Client: The target is the homeodomain phBC6A51-type domain-containing protein from Clostridia.
Target sequence: MARKRVFTEDLIAAFLEYDKISDIMRATGLSRNTVTRYRDDPQFQDILNQRRVQIIRRSVQKMQQSLTDCVNVLNRIINNDDISPQIRVNAIQIMMSQCKSWTETADLAERVEALERQSKEE
Starting binder, our first current lead: MDLEEAIRLLEDQIAYLEQAIREAEGLIAMMKRSPGSPRSEKLTKALEKAVRKLKESVAGLQKLISELREEERRRRR

Backbone model:
Amino acid sequence: MARKRVFTEDLIAAFLEYDKISDIMRATGLSRNTVTRYRDDPQFQDILNQRRVQIIRRSVQKMQQSLTDCVNVLNRIINNDDISPQIRVNAIQIMMSQCKSWTETADLAERVEALERQSKEE
Amino acid sequence: MDLEEAIRLLEDQIAYLEQAIREAEGLIAMMKRSPGSPRSEKLTKALEKAVRKLKESVAGLQKLISELREEERRRRR
Repeated sequence: MARKRVFTEDLIAAFLEYDKISDIMRATGLSRNTVTRYRDDPQFQDILNQRRVQIIRRSVQKMQQSLTDCVNVLNRIINNDDISPQIRVNAIQIMMSQCKSWTETADLAERVEALERQSKEE
Repeated sequence: MDLEEAIRLLEDQIAYLEQAIREAEGLIAMMKRSPGSPRSEKLTKALEKAVRKLKESVAGLQKLISELREEERRRRR
């Protein structure tokens, strides 16, 4: 038998995008029996889960960077004497709300890291 | 930094946050289509909560922009 990669990127993408077997069949051109075999393959499910975790990690990183950038802009507004005191107070309140958002994304980042470590150990 | 520059910077940040929100919402939809383990469902809920917090941030920034535009109009009269 010719050696080849068991799970192609196109196959993985189809399972990430679609839930119904018929949709996956249409996207890949594979038979129902073949799609079902991949779906029930524990190694394939592990690969799918690793990809889901990677996609989530990237999303969390983007959220964290966006929140950091917002805090920097808010600081510039807060320290601008040409902006009215009431607007600067409102900017401070928004910055405190950003701290709550950071806490949620940090908790999410830790959950993602734990999943990545668990996958690697198995 | 003048008021127009502050507004522009805030609009840029809103655009970045909205992009992150759209990406996270797409990911949430994908995860819900593939019901999984209890760990996957907890992760989905955590992601939904993070999205709600980002939307609150966007609303706050939009209100701040509105206040800056009102101040800008007052200065031009």
Structures and binding effects alike are computed here, and nothing has been measured in a laboratory.
Do p.Leu10Asp and p.Leu61Ile together do anything to binding at all?

Consultant: Yes, they are predicted to weaken it, by a large margin, so the lead stays as it is. Leu10, in the binder's first helix, rests against the target's Val73 and Ile77. Leu61, in the second helix, makes only slight contact with Cys70, Leu74 and Ile94. The modelled variant has no dependable placement, so there are no new contacts to read. A charged Asp facing Val73 and Ile77 is a plausible cause, but the pair is not separated.

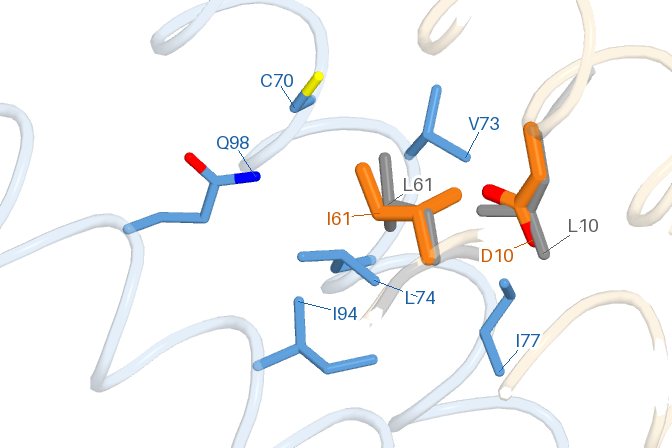
Close-up of p.Leu61Ile and p.Leu10Asp, with old side chains in gray, new ones in orange and the target's Cys70, Val73, Leu74, Ile77, Ile94 and Gln98 in blue. The close-ups each come from a single predicted structure, whose polar contacts are dashed; the text follows the consensus of the predictions, so the two can differ.

Client: Would ordering p.Arg33Leu give me a better binder than I have now?

Consultant: No, a worse binder is predicted, and the mutation is dropped. Arg33 sits near the end of the first helix, where its side chain hydrogen-bonds to the backbone of the target's Glu17. Leu33 loses that bond and only grazes Asp19. Elsewhere the binder's Ala46 gains contact with Arg111, which evidently doesn't compensate. The likely reason is polarity: Leu cannot hydrogen-bond through its side chain.

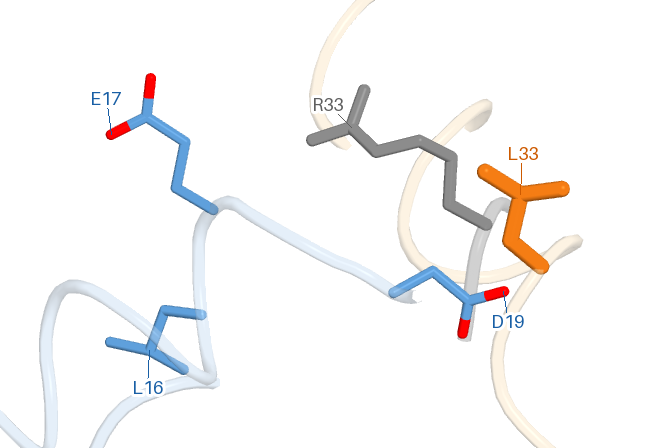
Close-up of p.Arg33Leu beside the target's Leu16, Glu17 and Asp19.

Client: Evaluate the effect of p.Met1Trp plus p.Lys49Arg on the affinity of the binder for the target.

Consultant: Predicted affinity decreases, and the drop is large. The lead is unchanged. Met1, in the loop at the start of the binder, lies against the target's Arg76 and Ile77, and its backbone hydrogen-bonds to Asn80. Lys49, in the second helix, forms a salt bridge with Glu104. The variant's placement is too uncertain to show what replaces these contacts. Arg keeps the positive charge of Lys, so charge alone doesn't explain the result, and neither mutation can be singled out.

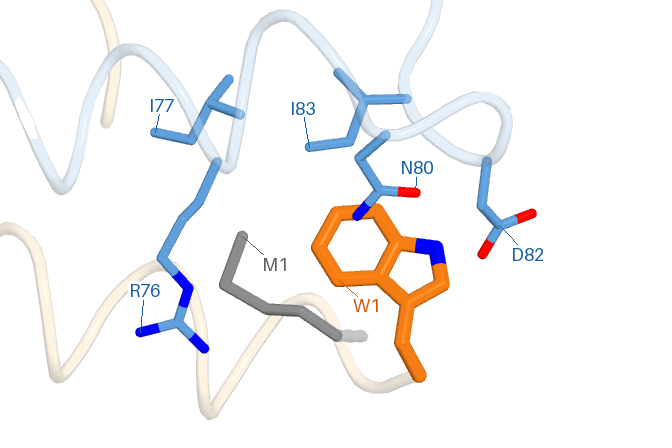
Close-up of p.Met1Trp, the variant laid onto the earlier design's pose, with the target's Arg76, Ile77, Asn80, Asp82 and Ile83.

Client: Is it true that p.Met1His with p.Arg33Lys would leave binding to the target unaffected?

Consultant: No, binding is predicted to drop, again by a lot, so neither change is kept. Met1 still starts out against Arg76 and Ile77, and Arg33 still holds the backbone of Glu17. Once more the model gives no trustworthy pose for the variant. Lys33 stays positively charged, so lost charge is not an obvious culprit there. His1 is more polar than Met, which may suit Ile77 less well, but the contacts cannot divide the blame.

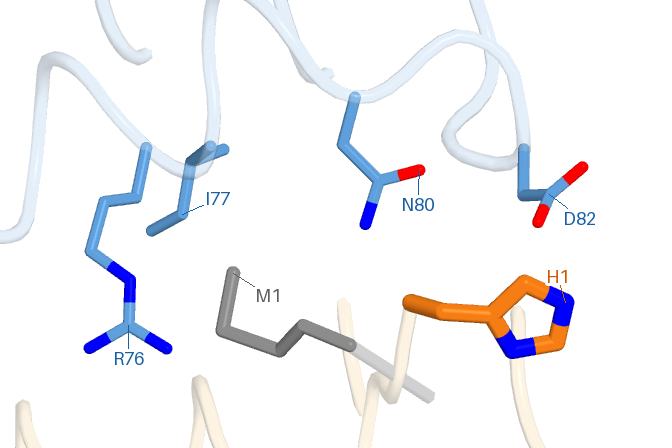
Close-up of p.Met1His with the target's Arg76, Ile77, Asn80 and Asp82.

Client: Verdict on p.Gly60Asp?

Consultant: Neutral, by prediction. The current lead is kept without it. Gly60 is in the second helix and has only a light touch on the target's Ile94. Asp60 reaches Ile94 more fully, yet the expected binding is about the same. A charged side chain probably gains little from a hydrophobic neighbor, which would explain why extra contact brings no benefit.

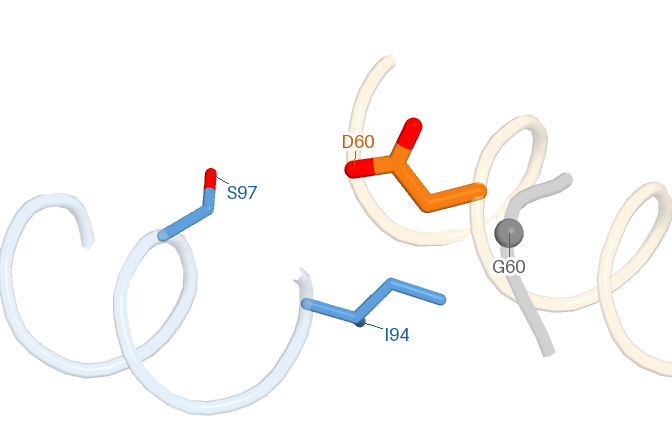
Close-up of p.Gly60Asp with the target's Ile94 and Ser97.

Client: Does p.Leu27Tyr do anything to binding at all?

Consultant: Yes, it is predicted to strengthen it, and this design becomes the current lead. Leu27, in the first helix, sits against the target's Ile55 and Ile56. Tyr27 keeps Ile55, gives up Ile56 and takes up Ser59. Nearby, the binder's Met31 now reaches Arg52 and Ile55, and Arg33 adds a salt bridge with Glu17, while Leu3 loses Ile83. Tyr is both aromatic and polar, which may suit a patch that mixes Ile with Ser.

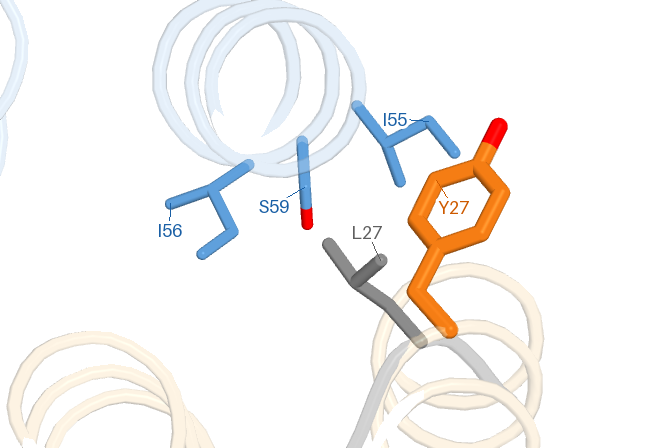
Close-up of p.Leu27Tyr with the target's Ile55, Ile56 and Ser59.

Client: Building on Tyr27, would ordering p.Ala50Phe give me a better binder than I have now?

Consultant: No, a much worse binder is predicted, and Ala50 stays. It lies in the second helix with slight contact to the target's Met63, Glu104 and Leu108. Phe50 makes more contact, meeting Met63, Leu67, Thr105 and Leu108. The binder's Arg39 and Leu61 also gain Gln118 and Cys70, and Arg33 gains Asp19. But in the first helix, Ala6 loses Ile77, Gln13 loses Val73 and Leu17 loses Cys70. Phe is far larger than Ala, so its bulk may cost more than its own contacts return.

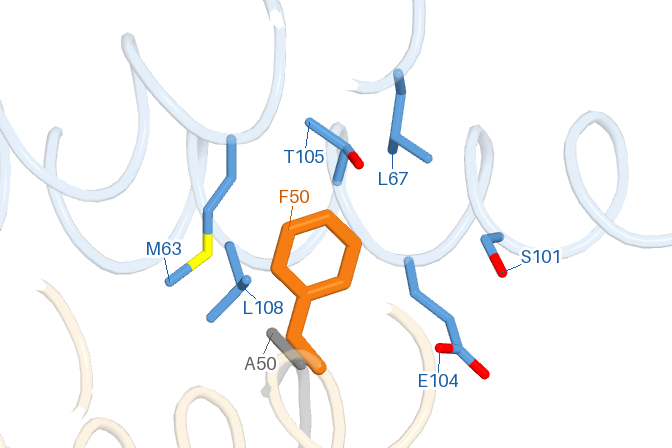
Close-up of p.Ala50Phe with the target's Met63, Leu67, Ser101, Glu104, Thr105 and Leu108.

Client: Evaluate the effect of p.Ala24Pro plus p.Ala50Leu on the affinity of the binder for the target.

Consultant: No discernible effect on affinity is predicted, and the pair is not carried forward. Ala24, in the first helix, lightly touches the target's Ser59 and Met63, and Pro24 sits more firmly against both. Leu50 rests on Met63 and Thr105. Leu61 gains Cys70, but Glu5 loses its salt bridge with Arg76, Leu10 loses Val73 and Leu17 loses Cys70. These gains and losses may offset one another. The two mutations could also have opposite effects, which this design cannot reveal.

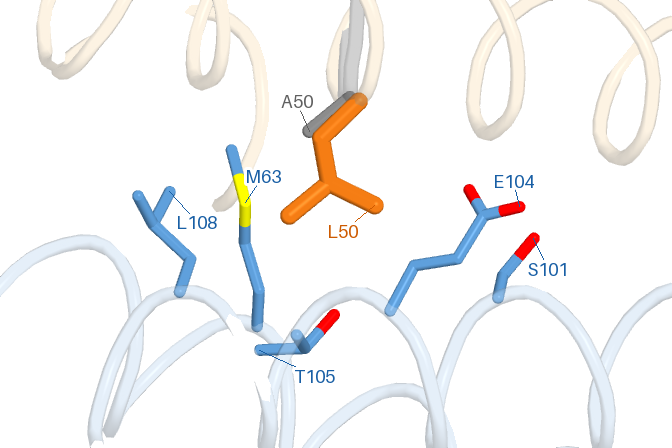
Close-up of p.Ala50Leu with the target's Met63, Ser101, Glu104, Thr105 and Leu108.

Client: Is it true that p.Ser34Glu would leave binding to the target unaffected?

Consultant: No, binding is predicted to drop, so Ser34 remains. It sits in the loop between the helices. Its side chain hydrogen-bonds to the backbone of the target's Phe15 and to Arg52, its backbone also bonds to Arg52, and it rests against Leu16. Glu34 keeps no lasting contact. Met31 loses Arg52 and Ile55, and Arg33 loses its salt bridge with Glu17, outweighing small gains by Leu3, Ala20 and Tyr27. Glu is larger than Ser and charged, so it probably fits this tight set of contacts poorly, even with Arg52 close by.

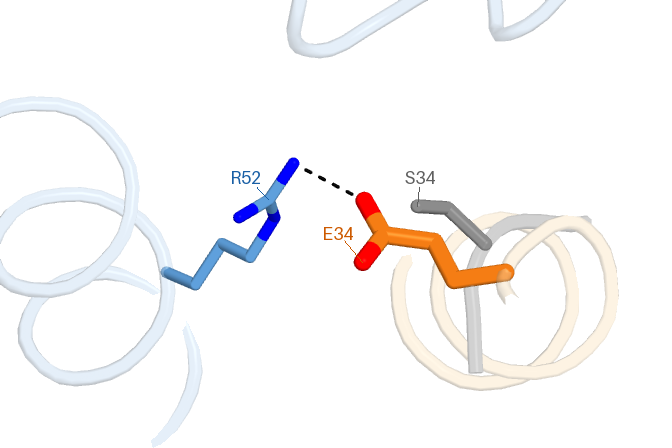
Close-up of p.Ser34Glu, the old binder laid onto the new pose, with the target's Arg52.

Client: Verdict on p.Gln13Phe?

Consultant: Detrimental, with a large predicted loss. The lead keeps Gln13, which sits in the first helix against the target's Asp69, Cys70 and Val73. Phe13 touches Ser66, Asp69 and Cys70 but not Val73. Leu17 loses Cys70, Ala20 loses Lys62 and Met31 loses Ile55. A new salt bridge from Arg33 to Asp19 and a contact from Leu47 to Ile56 don't rescue it. A bulky, nonpolar ring is probably a poor match for Ser66 and the charged Asp69.

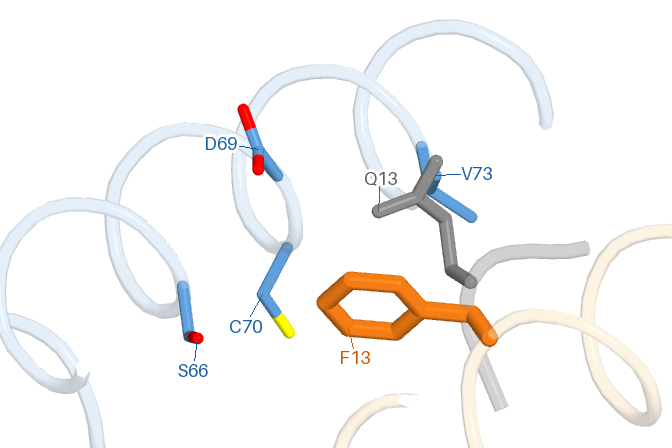
Close-up of p.Gln13Phe with the target's Ser66, Asp69, Cys70 and Val73.

Client: Does p.Leu61Tyr do anything to binding at all?

Consultant: Yes, it is predicted to weaken it, and Leu61 stays. In the current lead this second-helix residue sits against the target's Leu74. Tyr61 trades that for Cys70 and Ile94, plus a hydrogen bond to Gln98. Leu3, Tyr16 and Met30 each gain a contact, but Leu10 loses Ile77, Gln13 loses Val73 and Leu17 loses Cys70. The larger Tyr may disturb the first helix's contacts, so a new hydrogen bond is no guarantee of a better design.

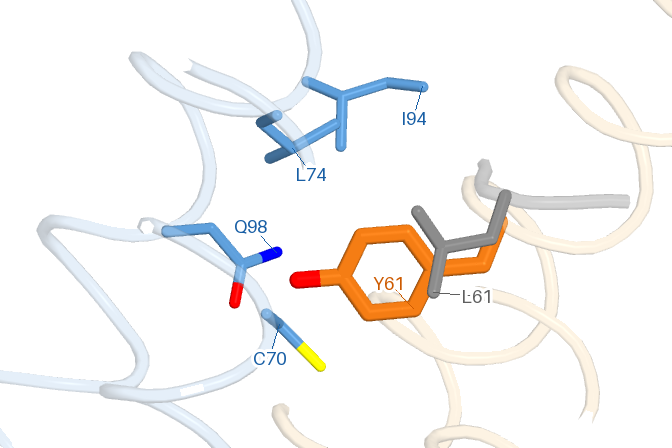
Close-up of p.Leu61Tyr with the target's Cys70, Leu74, Ile94 and Gln98.

Client: Would ordering p.Arg33Phe give me a better binder than I have now?

Consultant: No, a worse binder is predicted, and Arg33 is retained. In the current lead, Arg33 both hydrogen-bonds to the backbone of the target's Glu17 and forms a salt bridge with that residue. Phe33 loses both and lies against Asp19 instead, while Met31 loses Ile55. Phe has no charge to offer this acidic stretch, the likeliest reason for the decline.

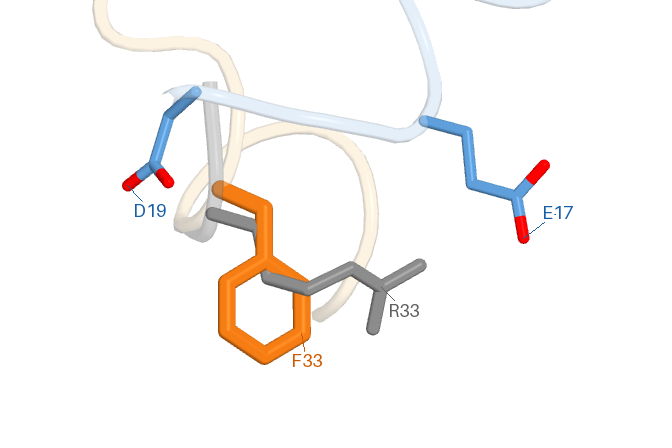
Close-up of p.Arg33Phe with the target's Glu17 and Asp19.

Client: Evaluate the effect of p.Leu9Trp plus p.Glu71Val on the affinity of the binder for the target.

Consultant: Predicted affinity decreases, by a large amount, and both changes are dropped. Leu9, in the first helix, sits against the target's Val73. Glu71, in the second, sits against Ile87. The variant has no reliable pose, so its contacts explain nothing directly. Trp is much bulkier than Leu and may not fit beside Val73, but Val71 came with it and could contribute.

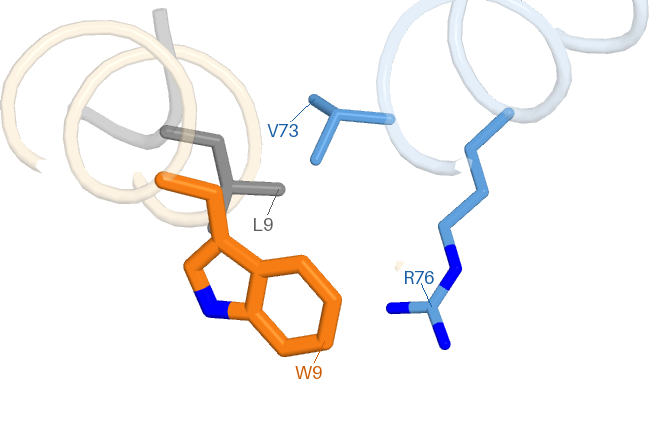
Close-up of p.Leu9Trp with the target's Val73 and Arg76.

Client: Is it true that p.Leu43Val with p.Leu64Val would leave binding to the target unaffected?

Consultant: No, binding is predicted to drop, and both Leu residues stay. They are in the second helix. Leu43 touches the target's Ile56, Arg111, Val112 and Leu115, and Val43 loses Ile56. Leu64 touches Ala91 and Ile94, and Val64 loses Ala91. Further off, Ala20 loses Lys62, Met31 loses Ile55 and Arg33 loses its salt bridge with Glu17, against gains by Met30 and Arg39. Val is smaller than Leu and probably fills these hydrophobic spots less well, though the two shares are unknown.

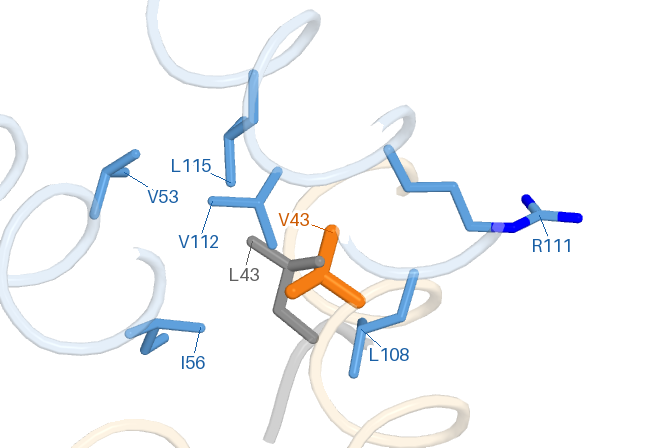
Close-up of p.Leu43Val with the target's Val53, Ile56, Leu108, Arg111, Val112 and Leu115.

Client: Verdict on p.Leu10Phe?

Consultant: Detrimental, and the predicted loss is large. Leu10 stays against the target's Val73 and Ile77. No dependable pose emerges for Phe10, so its contacts are unknown. Unlike Asp, Phe is hydrophobic, so polarity can't be the problem this time. Its greater size is the likelier one.

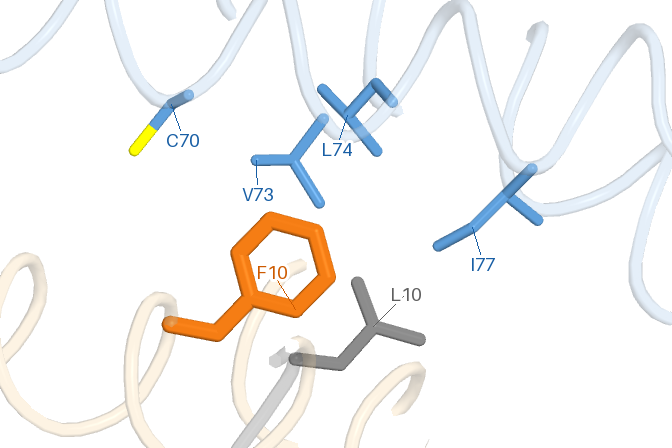
Close-up of p.Leu10Phe with the target's Cys70, Val73, Leu74 and Ile77.

Client: Do p.Ala24Glu and p.Leu43Met together do anything to binding at all?

Consultant: Yes, they are predicted to weaken it, and neither is kept. Glu24 gains a hydrogen bond to the target's Ser59 and sits against Ser59 and Met63. Met43 keeps Val112 and Leu115 but loses Ile56 and Arg111. Gln13 swaps Val73 for a hydrogen bond to the backbone of Ser66, Leu17 loses Cys70 and Ala20 loses Lys62, while Met30 and Leu61 gain contacts. The thinner contact at position 43 may matter, but the pair leaves that unproven.

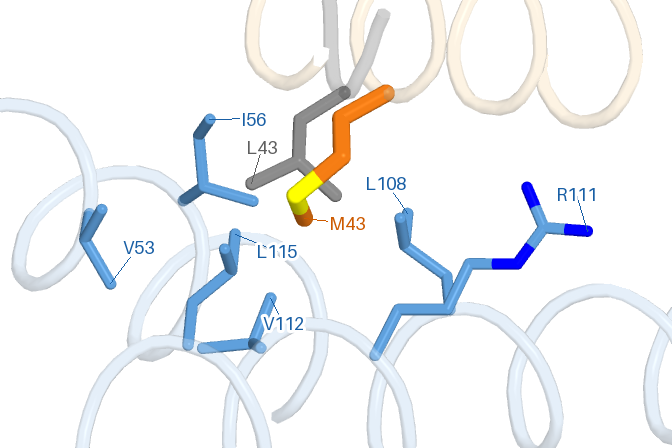
Close-up of p.Leu43Met with the target's Val53, Ile56, Leu108, Arg111, Val112 and Leu115.

Client: Would ordering p.Met30Phe plus p.Leu47Val give me a better binder than I have now?

Consultant: No, a worse binder is predicted, so the lead is unchanged. Met30, in the first helix, rests on the target's Leu16, and Phe30 moves to Arg52. Leu47, in the second helix, touches Met63 and Leu108, and Val47 exchanges Met63 for Ile56. Arg33 loses its salt bridge with Glu17, and Ser34 its hydrogen bond to the backbone of Phe15. Those polar losses probably hurt, but which mutation causes them is unclear.

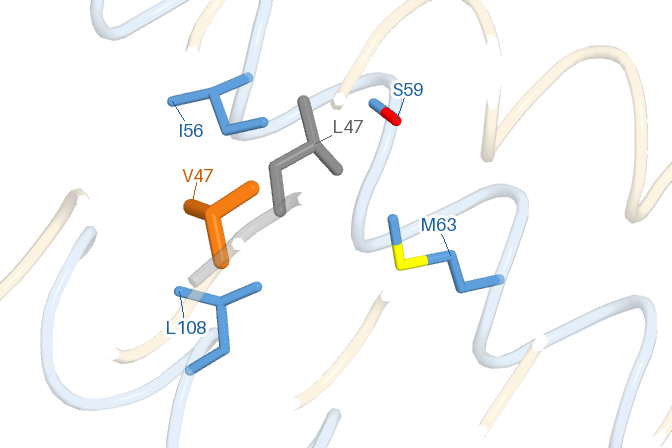
Close-up of p.Leu47Val with the target's Ile56, Ser59, Met63 and Leu108.

Client: Evaluate the effect of p.Gln13Ser plus p.Ala20Asn on the affinity of the binder for the target.

Consultant: Predicted affinity increases, and both mutations enter the current lead alongside Tyr27. Ser13 keeps only the target's Cys70, giving up Asp69 and Val73. Asn20, also in the first helix, still sits against Lys62 and adds hydrogen bonds to that residue's backbone and to Ser66. Leu3 regains Ile83, Ser37 gains a backbone hydrogen bond to Asn49, and Leu61 gains Cys70, while Leu17 loses it. The polar Asn probably suits this spot better than Ala, but the contribution of Ser13 isn't isolated.

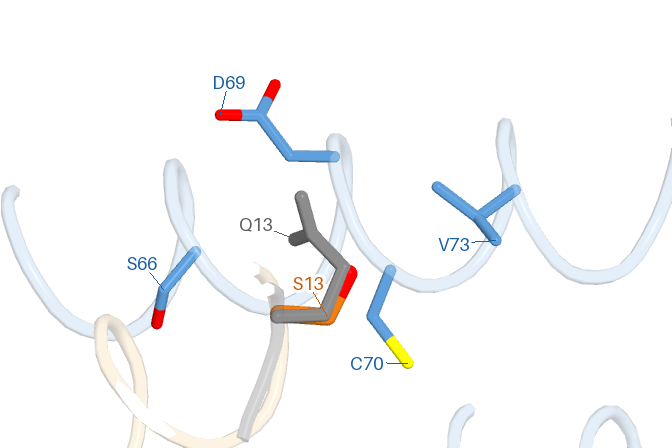
Close-up of p.Gln13Ser with the target's Ser66, Asp69, Cys70 and Val73.

Client: Is it true that p.Glu23Ile would leave binding to the target unaffected?

Consultant: No, binding is predicted to drop sharply, and Glu23 stays. This first-helix residue forms a salt bridge with the target's Lys62. Ile23 keeps no steady contact, and Tyr16 also loses its contact with Gln65. Ile has no charge to pair with Lys62, which is the simplest explanation.

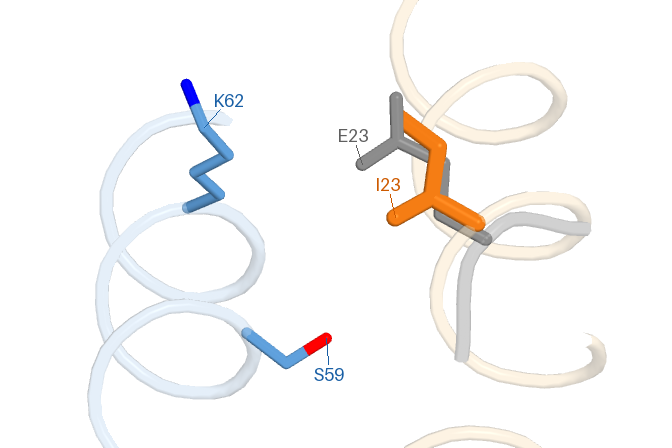
Close-up of p.Glu23Ile with the target's Ser59 and Lys62.

Client: Which design stands as the overall best, and what does this target want from a binder?

Consultant: The best is the design carrying p.Leu27Tyr, p.Gln13Ser and p.Ala20Asn, predicted to bind far better than the start.
Final sequence: MDLEEAIRLLEDSIAYLEQNIREAEGYIAMMKRSPGSPRSEKLTKALEKAVRKLKESVAGLQKLISELREEERRRRR

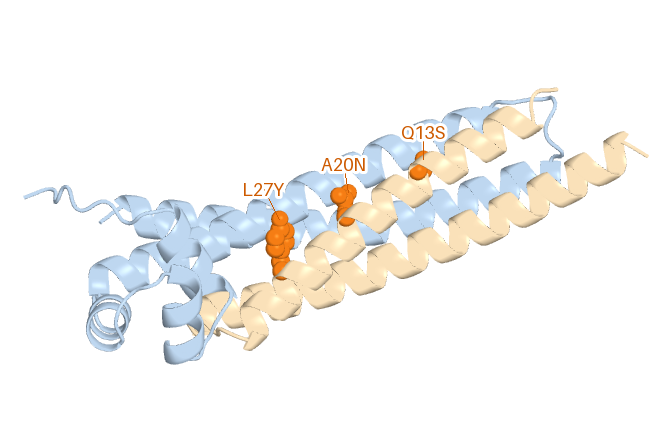
The whole final complex, target in pale blue and binder in pale orange, with the side chains that differ from the start as orange spheres.

Consultant: The predictions favor a hydrophobic core edged with well-placed polar and charged groups. Leu10 meets the target's Val73 and Ile77, and Phe fails there on its own. Asp fails too, though alongside another change. Leu61 is favored over Tyr. Leu43, Leu47 and Leu64 look worth keeping, but their replacements were only tried in pairs.

At the edge, Glu23 answers Lys62, and Arg33 holds Glu17. Leu and Phe both do worse at 33, while Lys is unresolved because it came with a change at Met1. Ser34 suits the contacts with Phe15 and Arg52 better than Glu. Tyr27 is favored beside Ile55 and Ser59. Ser13 and Asn20 are favored as a pair, near Cys70, Lys62 and Ser66.

What to avoid is bulk where space seems short, as with Phe at 10, 13 or 50, and uncharged residues at 23 or 33. Added contact is a poor guide by itself: Phe50 gains plenty and is still predicted to bind much worse. Position 60 tolerates Asp without any expected benefit.